# Design review: a minibinder against the EphA2 fibronectin type-III domain

The surface covered in this work was a face of β-strands and adjoining loops on a fibronectin type-III domain of ephrin type-A receptor 2 (EphA2). It was largely polar, with aromatic and aliphatic side chains scattered among charged residues and glutamines.

Target sequence: EPPKVRLEGRSTTSLSVSWSIPPPQQSRVWKYEVTYRKKGDSNSYNVRRTEGFSVTLDDLAPDTTYLVQVQALTQEGQGAGSKVHEFQTLSP

Starting minibinder, 76 residues: GESPEELRRRAAELIRRFLPLEGGRIPSLEELRRYARFVMARLALEQDEGVDEAFYRAMRRNAEEMLRIIEELERR

Backbone model:
Amino acid sequence: EPPKVRLEGRSTTSLSVSWSIPPPQQSRVWKYEVTYRKKGDSNSYNVRRTEGFSVTLDDLAPDTTYLVQVQALTQEGQGAGSKVHEFQTLSP
Amino acid sequence: GESPEELRRRAAELIRRFLPLEGGRIPSLEELRRYARFVMARLALEQDEGVDEAFYRAMRRNAEEMLRIIEELERR
Repeated sequence: EPPKVRLEGRSTTSLSVSWSIPPPQQSRVWKYEVTYRKKGDSNSYNVRRTEGFSVTLDDLAPDTTYLVQVQALTQEGQGAGSKVHEFQTLSP
Repeated sequence: GESPEELRRRAAELIRRFLPLEGGRIPSLEELRRYARFVMARLALEQDEGVDEAFYRAMRRNAEEMLRIIEELERR
């Protein structure tokens, strides 16, 4: 079951996201990995890892759409990943 | 064998395990080569950071298969 991702909040320079998976599957997860990059930018990406269920992505450009995906990390590598979400920071 | 389009689709699926890609289209060979550079850079970083061995081996297998597909596309 891929993580279900939600946008919890945003500012001009940040996006706060959270996710969930069914409790029985949580014990197999070593960490969650949040990857993100500007839409249309093939030259960079960013990675955050956490054992938790939420993260705030900081230092983002204002009025900018980011592609965001959350994947569980297990012994088979990256598990089922969420769909790729497009979240946009606020305009100044 | 597989058509060039099928090979590009399979490579893109492997790349998506490392970074998010736009949906709705299959990347060109040039785009795949750029993405592969990020995948290989990430794999090298993971080795240095002491990542769990089983996880690292799975990542390496995916990256190696991605490279085999791109190499085949370049031969055509």

All structures were computed, and the effect of each substitution was inferred from the predicted interface rather than measured. Each step modified the best design so far, called the parent sequence, and was compared with it. The starting binder could not be placed reliably on the target.

## The binder's helices and the loop before helix 3

Step 1 combined Glu22→Gln in the loop after helix 1, Phe38→Tyr in helix 2 and Ala54→Gln in helix 3, and gave a poorer predicted binder. Neither version had a dependable position on the target, so contacts could not explain the difference. The starting design was retained.

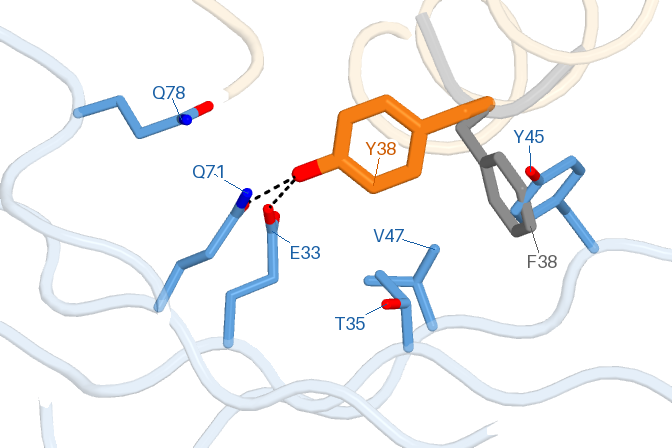
Phe38→Tyr, with the old binder laid onto the new pose, the old side chain in gray, the new in orange, and target residues including Tyr45 and Val47 in blue. These views use one predicted model apiece and draw its polar contacts as dashes; the text follows the consensus of the predictions, so the two can differ.

Step 2 introduced Val51→Leu and Asp52→Pro in the loop before helix 3, with Phe55→Tyr in that helix, and was predicted to strengthen binding greatly. A defined interface emerged: Leu51 lay against target Trp30 and Arg49, and Pro52 against target Trp30 and Gln75. Tyr55 hydrogen-bonded to target Glu33 and rested on target Leu73 and Gln78. Covering the tryptophan, stiffening the loop and adding a hydroxyl could each have helped, but none was tested alone. All three substitutions entered the parent sequence.

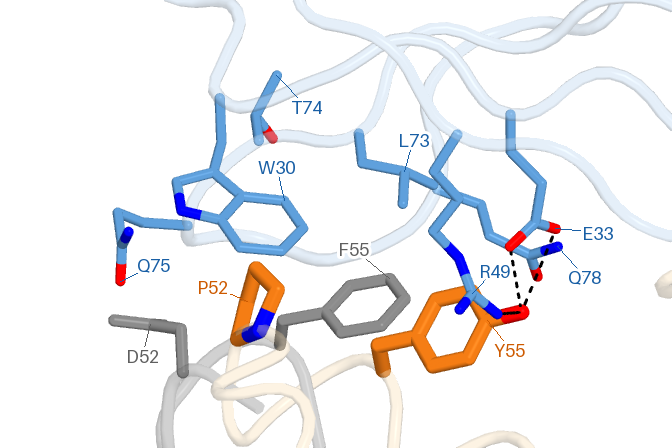
Phe55→Tyr and Asp52→Pro, with target residues including Trp30, Glu33, Leu73 and Gln75.

## Helix 1 and the following loop

In step 3, the loop substitution Leu19→Asp was predicted to weaken binding and was dropped. Leucine had only grazed target Arg37 and Gln69, whereas aspartate formed a salt bridge with that arginine. However, backbone hydrogen bonds from binder Arg17 to target Gln78 and from binder Pro20 to target Arg37 disappeared. The charge pair may have come at the cost of the loop's fit.

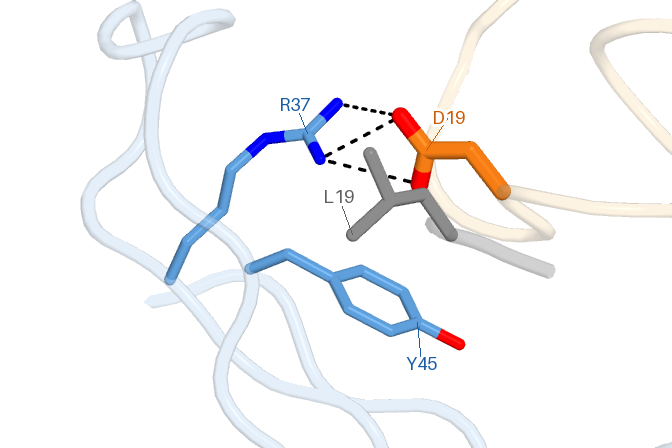
Leu19→Asp beside target Arg37 and Tyr45.

Arg16→Leu in helix 1, step 4, was predicted to be slightly advantageous and was carried forward. Arginine had brushed target Gln69, and leucine added equally faint contacts with target Gln71 and Val84, too little to explain the gain firmly.

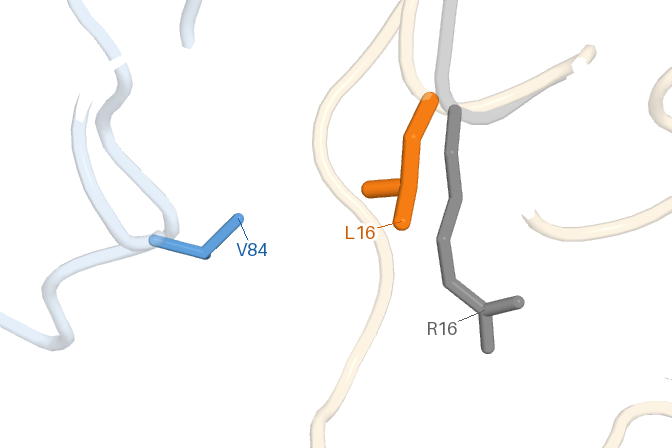
Arg16→Leu near target Val84.

Step 5 changed the neighboring residue, Arg17→His, and produced a slightly poorer predicted binder, so arginine stayed. Histidine kept the backbone hydrogen bond to target Gln78 and added one through its side chain. Among other shifts, binder Leu51 lost contact with target Arg49, but no clear cause stood out.

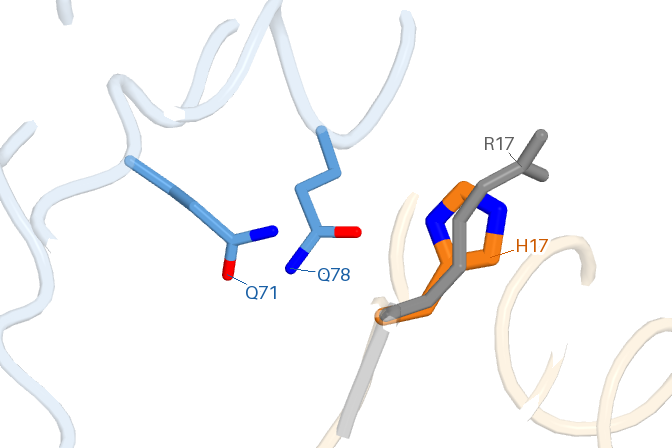
Arg17→His with target Gln71 and Gln78.

Step 6, Glu22→Phe in the loop, was predicted to be severely damaging and was discarded. Glutamate had formed a salt bridge with target Arg37, lain against target Lys39 and Leu67, and hydrogen-bonded to the backbone of target Gly40. With phenylalanine, the binder could no longer be placed reliably, plausibly because a bulky, uncharged ring could supply neither polar interaction.

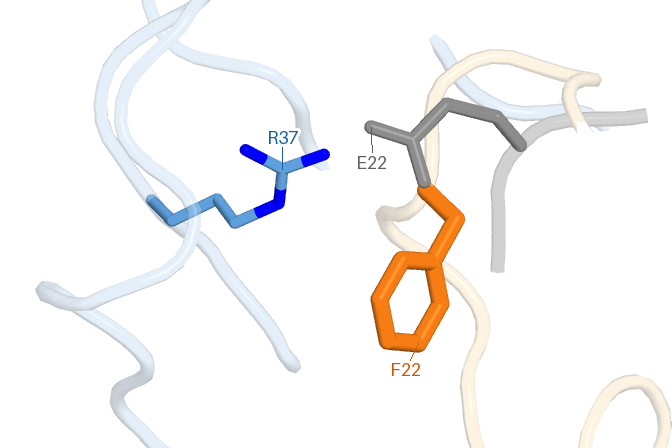
Glu22→Phe and target Arg37, with the old binder superimposed on the new pose.

## Helices 2 and 3 across the strands

Tyr55→Gln in helix 3, step 7, was predicted to be tolerated, without a gain to displace the parent sequence. Glutamine gave up the hydrogen bond to target Glu33 but bonded to the backbone of target Thr74 and Gln78, while still resting on target Leu73. One set of polar contacts apparently compensated for another.

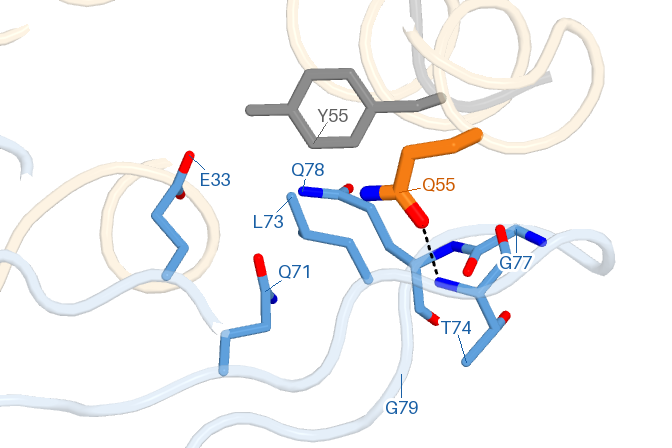
Tyr55→Gln among target residues including Glu33, Leu73, Thr74 and Gln78.

Step 8 joined Arg34→Leu and Phe38→Leu in helix 2 with Pro52→Glu in the following loop; the set was predicted to weaken binding and was not kept. Binder position 34 lost its hydrogen bond to target Ser42. Position 38 exchanged target Ser42 and Ser44 for Tyr45, and position 52 kept target Trp30 but lost Gln75. Any of these changes could have contributed.

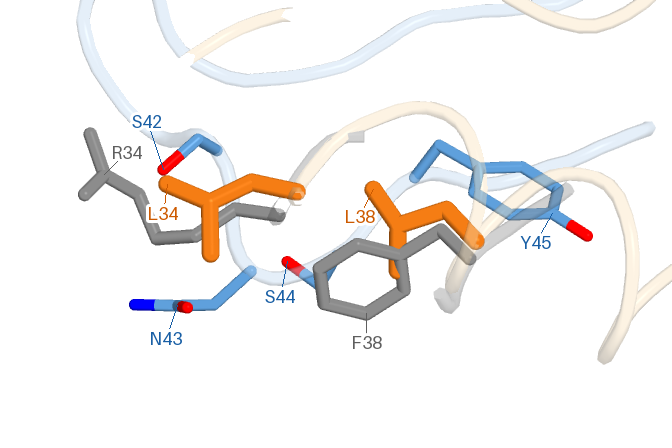
Phe38→Leu and Arg34→Leu along target Ser42, Asn43, Ser44 and Tyr45.

Shortening a helix 2 side chain with Glu46→Asp in step 9 left predicted binding about the same, and glutamate remained. Both acids formed a salt bridge with target Arg49 while sitting near the like charge of target Glu33, suggesting that length mattered little here.

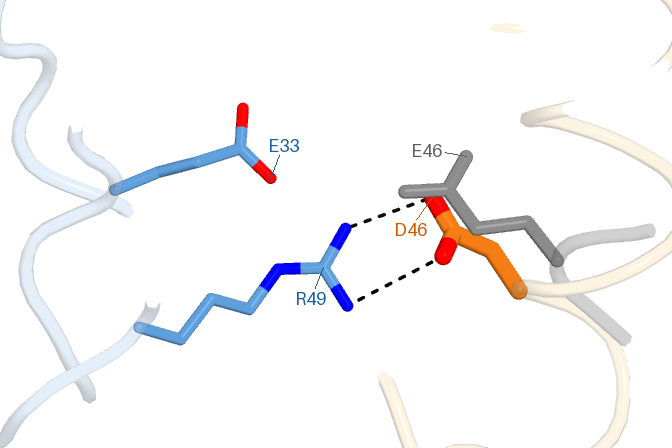
Glu46→Asp with target Glu33 and Arg49.

## The loop over target Arg37 and Leu67

Step 10, Glu22→Val, yielded a poorer predicted binder and was set aside. Valine still touched target Leu67 but lost the interactions with target Arg37, Lys39 and Gly40. Together with the phenylalanine result, this suggested that nonpolar contact could not replace a carboxylate at this basic patch.

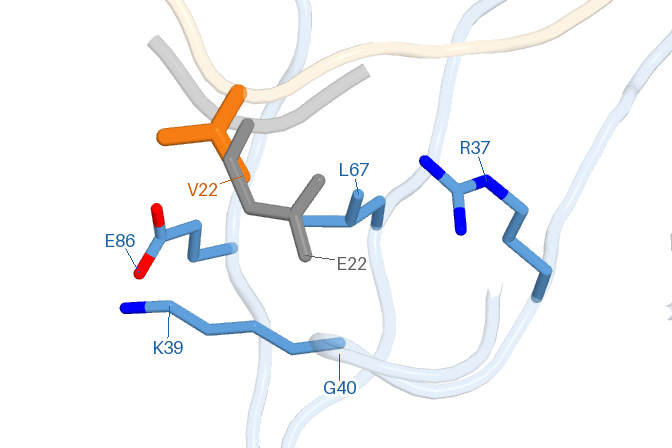
Glu22→Val with target Arg37, Lys39, Gly40, Leu67 and Glu86.

In the same loop, Pro20→His at step 11 was predicted to weaken binding sharply, so proline was retained. It had nestled against target Thr35, Leu67 and Val84, with its backbone hydrogen-bonded to target Arg37. The histidine variant had no trustworthy placement. Proline's compact ring probably both fitted this patch and held the backbone in position.

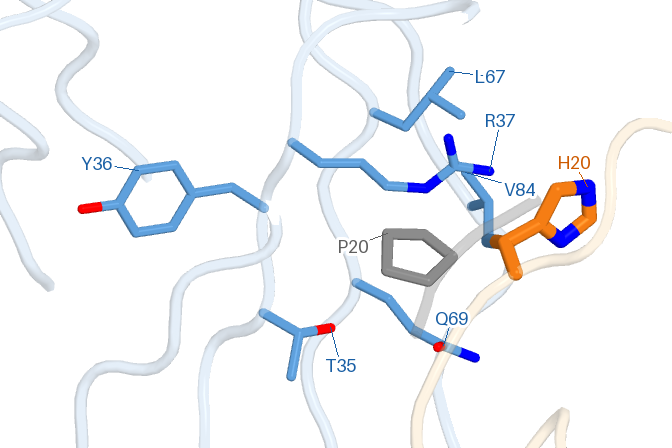
Pro20→His with target residues including Thr35, Arg37, Leu67 and Val84.

## Around target Tyr45, Ser42 and Gln78

Step 12, Val39→Ile in helix 2, gave a better predicted binder that became the parent sequence. Valine had made no consistent target contact, while isoleucine just reached target Tyr45. Binder Tyr35 also settled against target Arg37, although binder Phe38 left target Ser42. The extra carbon may have improved the fit of the helix.

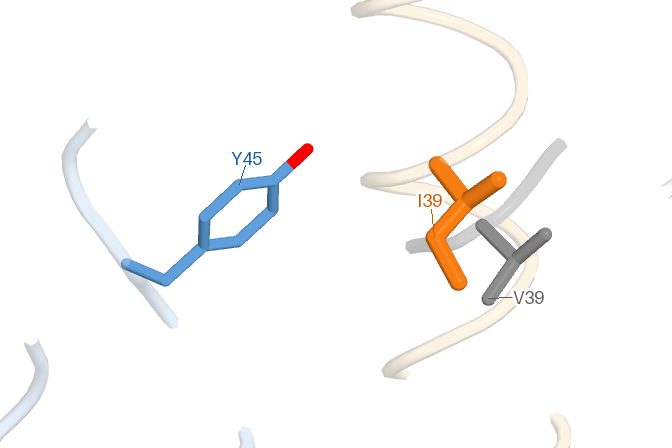
Val39→Ile near target Tyr45.

The isomeric swap Ile39→Leu, step 13, was predicted to be damaging, and isoleucine stayed. The light touch on target Tyr45 vanished, as did packing of binder Tyr35, Phe38 and Arg42 against target Arg37, Ser44 and Val47, respectively. Since isoleucine outperformed both valine and leucine, reach and branching both seemed to matter.

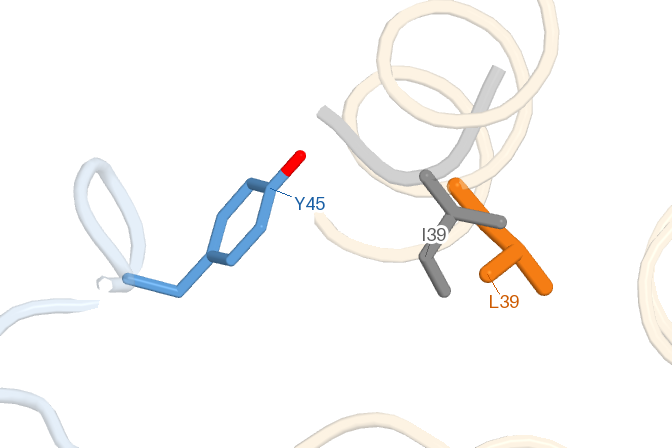
Ile39→Leu near target Tyr45.

Step 14, Tyr35→Phe in helix 2, was predicted to strengthen binding slightly and was adopted. The ring remained against target Arg37 and Ser42 but lost its hydrogen bond to the arginine, while binder Met59 gained contact with target Gln78. The hydroxyl appeared dispensable, perhaps because its bond did not repay the cost of shedding water.

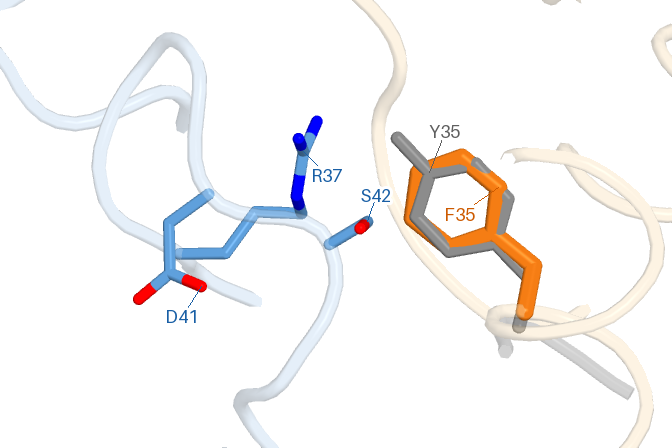
Tyr35→Phe with target Arg37, Asp41 and Ser42.

Step 15 combined Leu19→Ala in the loop with Ala58→Gln and Asn62→Arg in helix 3, and was predicted to be advantageous. Ala19 sat against target Tyr45, replacing leucine's glancing contacts elsewhere. Both helix positions, previously without steady partners, now hydrogen-bonded to target Gln78, with Gln58 engaging its backbone and touching target Gly77. Binder Ile39 also closed in on target Tyr45. All three substitutions were kept, though their separate contributions were unresolved.

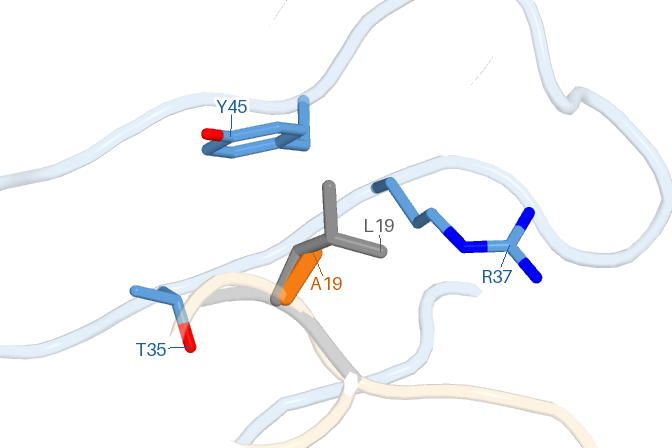
Leu19→Ala with target Thr35, Arg37 and Tyr45.

## The flanks of the interface

Leu16→Tyr in helix 1, step 16, was predicted to be roughly neutral, leaving leucine in the parent sequence. Tyrosine made firmer contact with target Gln69 and Val84 and hydrogen-bonded to the glutamine, while binder Tyr55 lost its packing against target Glu33. The added contacts brought no evident net benefit.

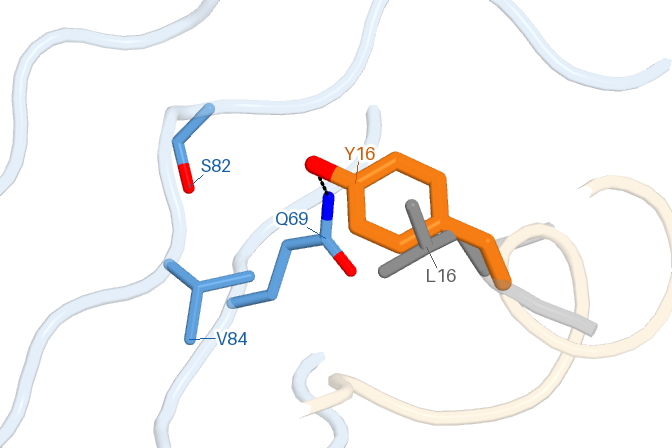
Leu16→Tyr with target Gln69, Ser82 and Val84.

Step 17 brought together Arg34→Asn in helix 2, Leu51→Phe in the loop and Met59→Lys in helix 3, giving a poorer predicted binder that was not adopted. Asn34 preserved the hydrogen bond to target Ser42, and Phe51 still covered target Trp30 and Arg49. Lys59 gained a salt bridge with target Glu33 but approached the positive charge of target Arg49. Repulsion was one possible cause, although no substitution was isolated.

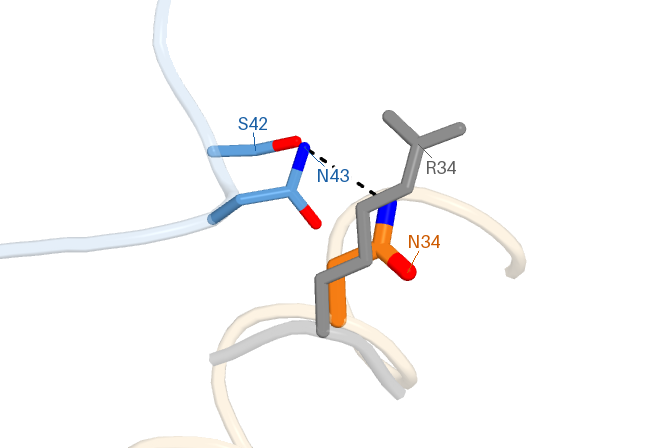
Arg34→Asn beside target Ser42 and Asn43.

## The whole interface

The best design was the parent sequence established in step 15, a far better predicted binder than the start, with a confidently modelled interface. It carried Arg16→Leu, Leu19→Ala, Tyr35→Phe, Val39→Ile, Val51→Leu, Asp52→Pro, Phe55→Tyr, Ala58→Gln and Asn62→Arg.

Final sequence: GESPEELRRRAAELILRFAPLEGGRIPSLEELRRFARFIMARLALEQDEGLPEAYYRQMRRRAEEMLRIIEELERR

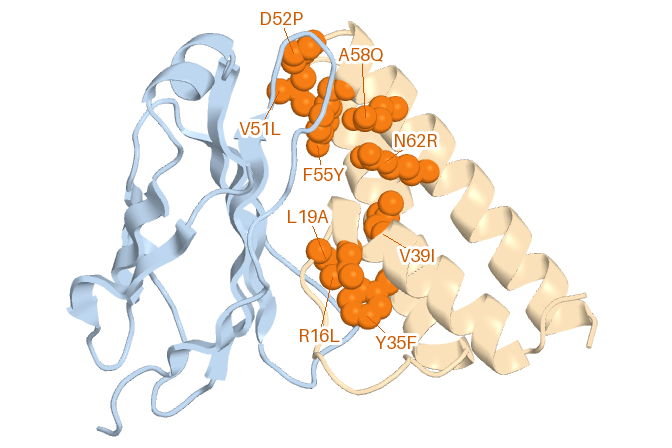
The final complex, with the target in pale blue, the binder in pale orange and side chains that differ from the start as orange spheres.

The predictions most clearly favored proline at binder position 20 and glutamate at 22, which together engaged target Arg37 and Leu67. Along helix 2, they favored isoleucine at 39 against target Tyr45 and, slightly, phenylalanine at 35 against target Arg37. Either acid served at binder position 46, opposite target Arg49.

Other preferences rested on grouped substitutions: nonpolar Leu51 and Pro52 over target Trp30, a small Ala19 beside target Tyr45, and hydrogen-bonding Gln58 and Arg62 at target Gln78. Binder position 55 accepted tyrosine or glutamine, each combining packing with hydrogen bonding, and position 16 accepted leucine or tyrosine.

On the binder, the predictions argued against histidine at 20, hydrophobic replacements at 22, aspartate at 19 and leucine at 39. They favored preserving the fit of the loop and helix 2 over simply adding salt bridges or hydrogen bonds.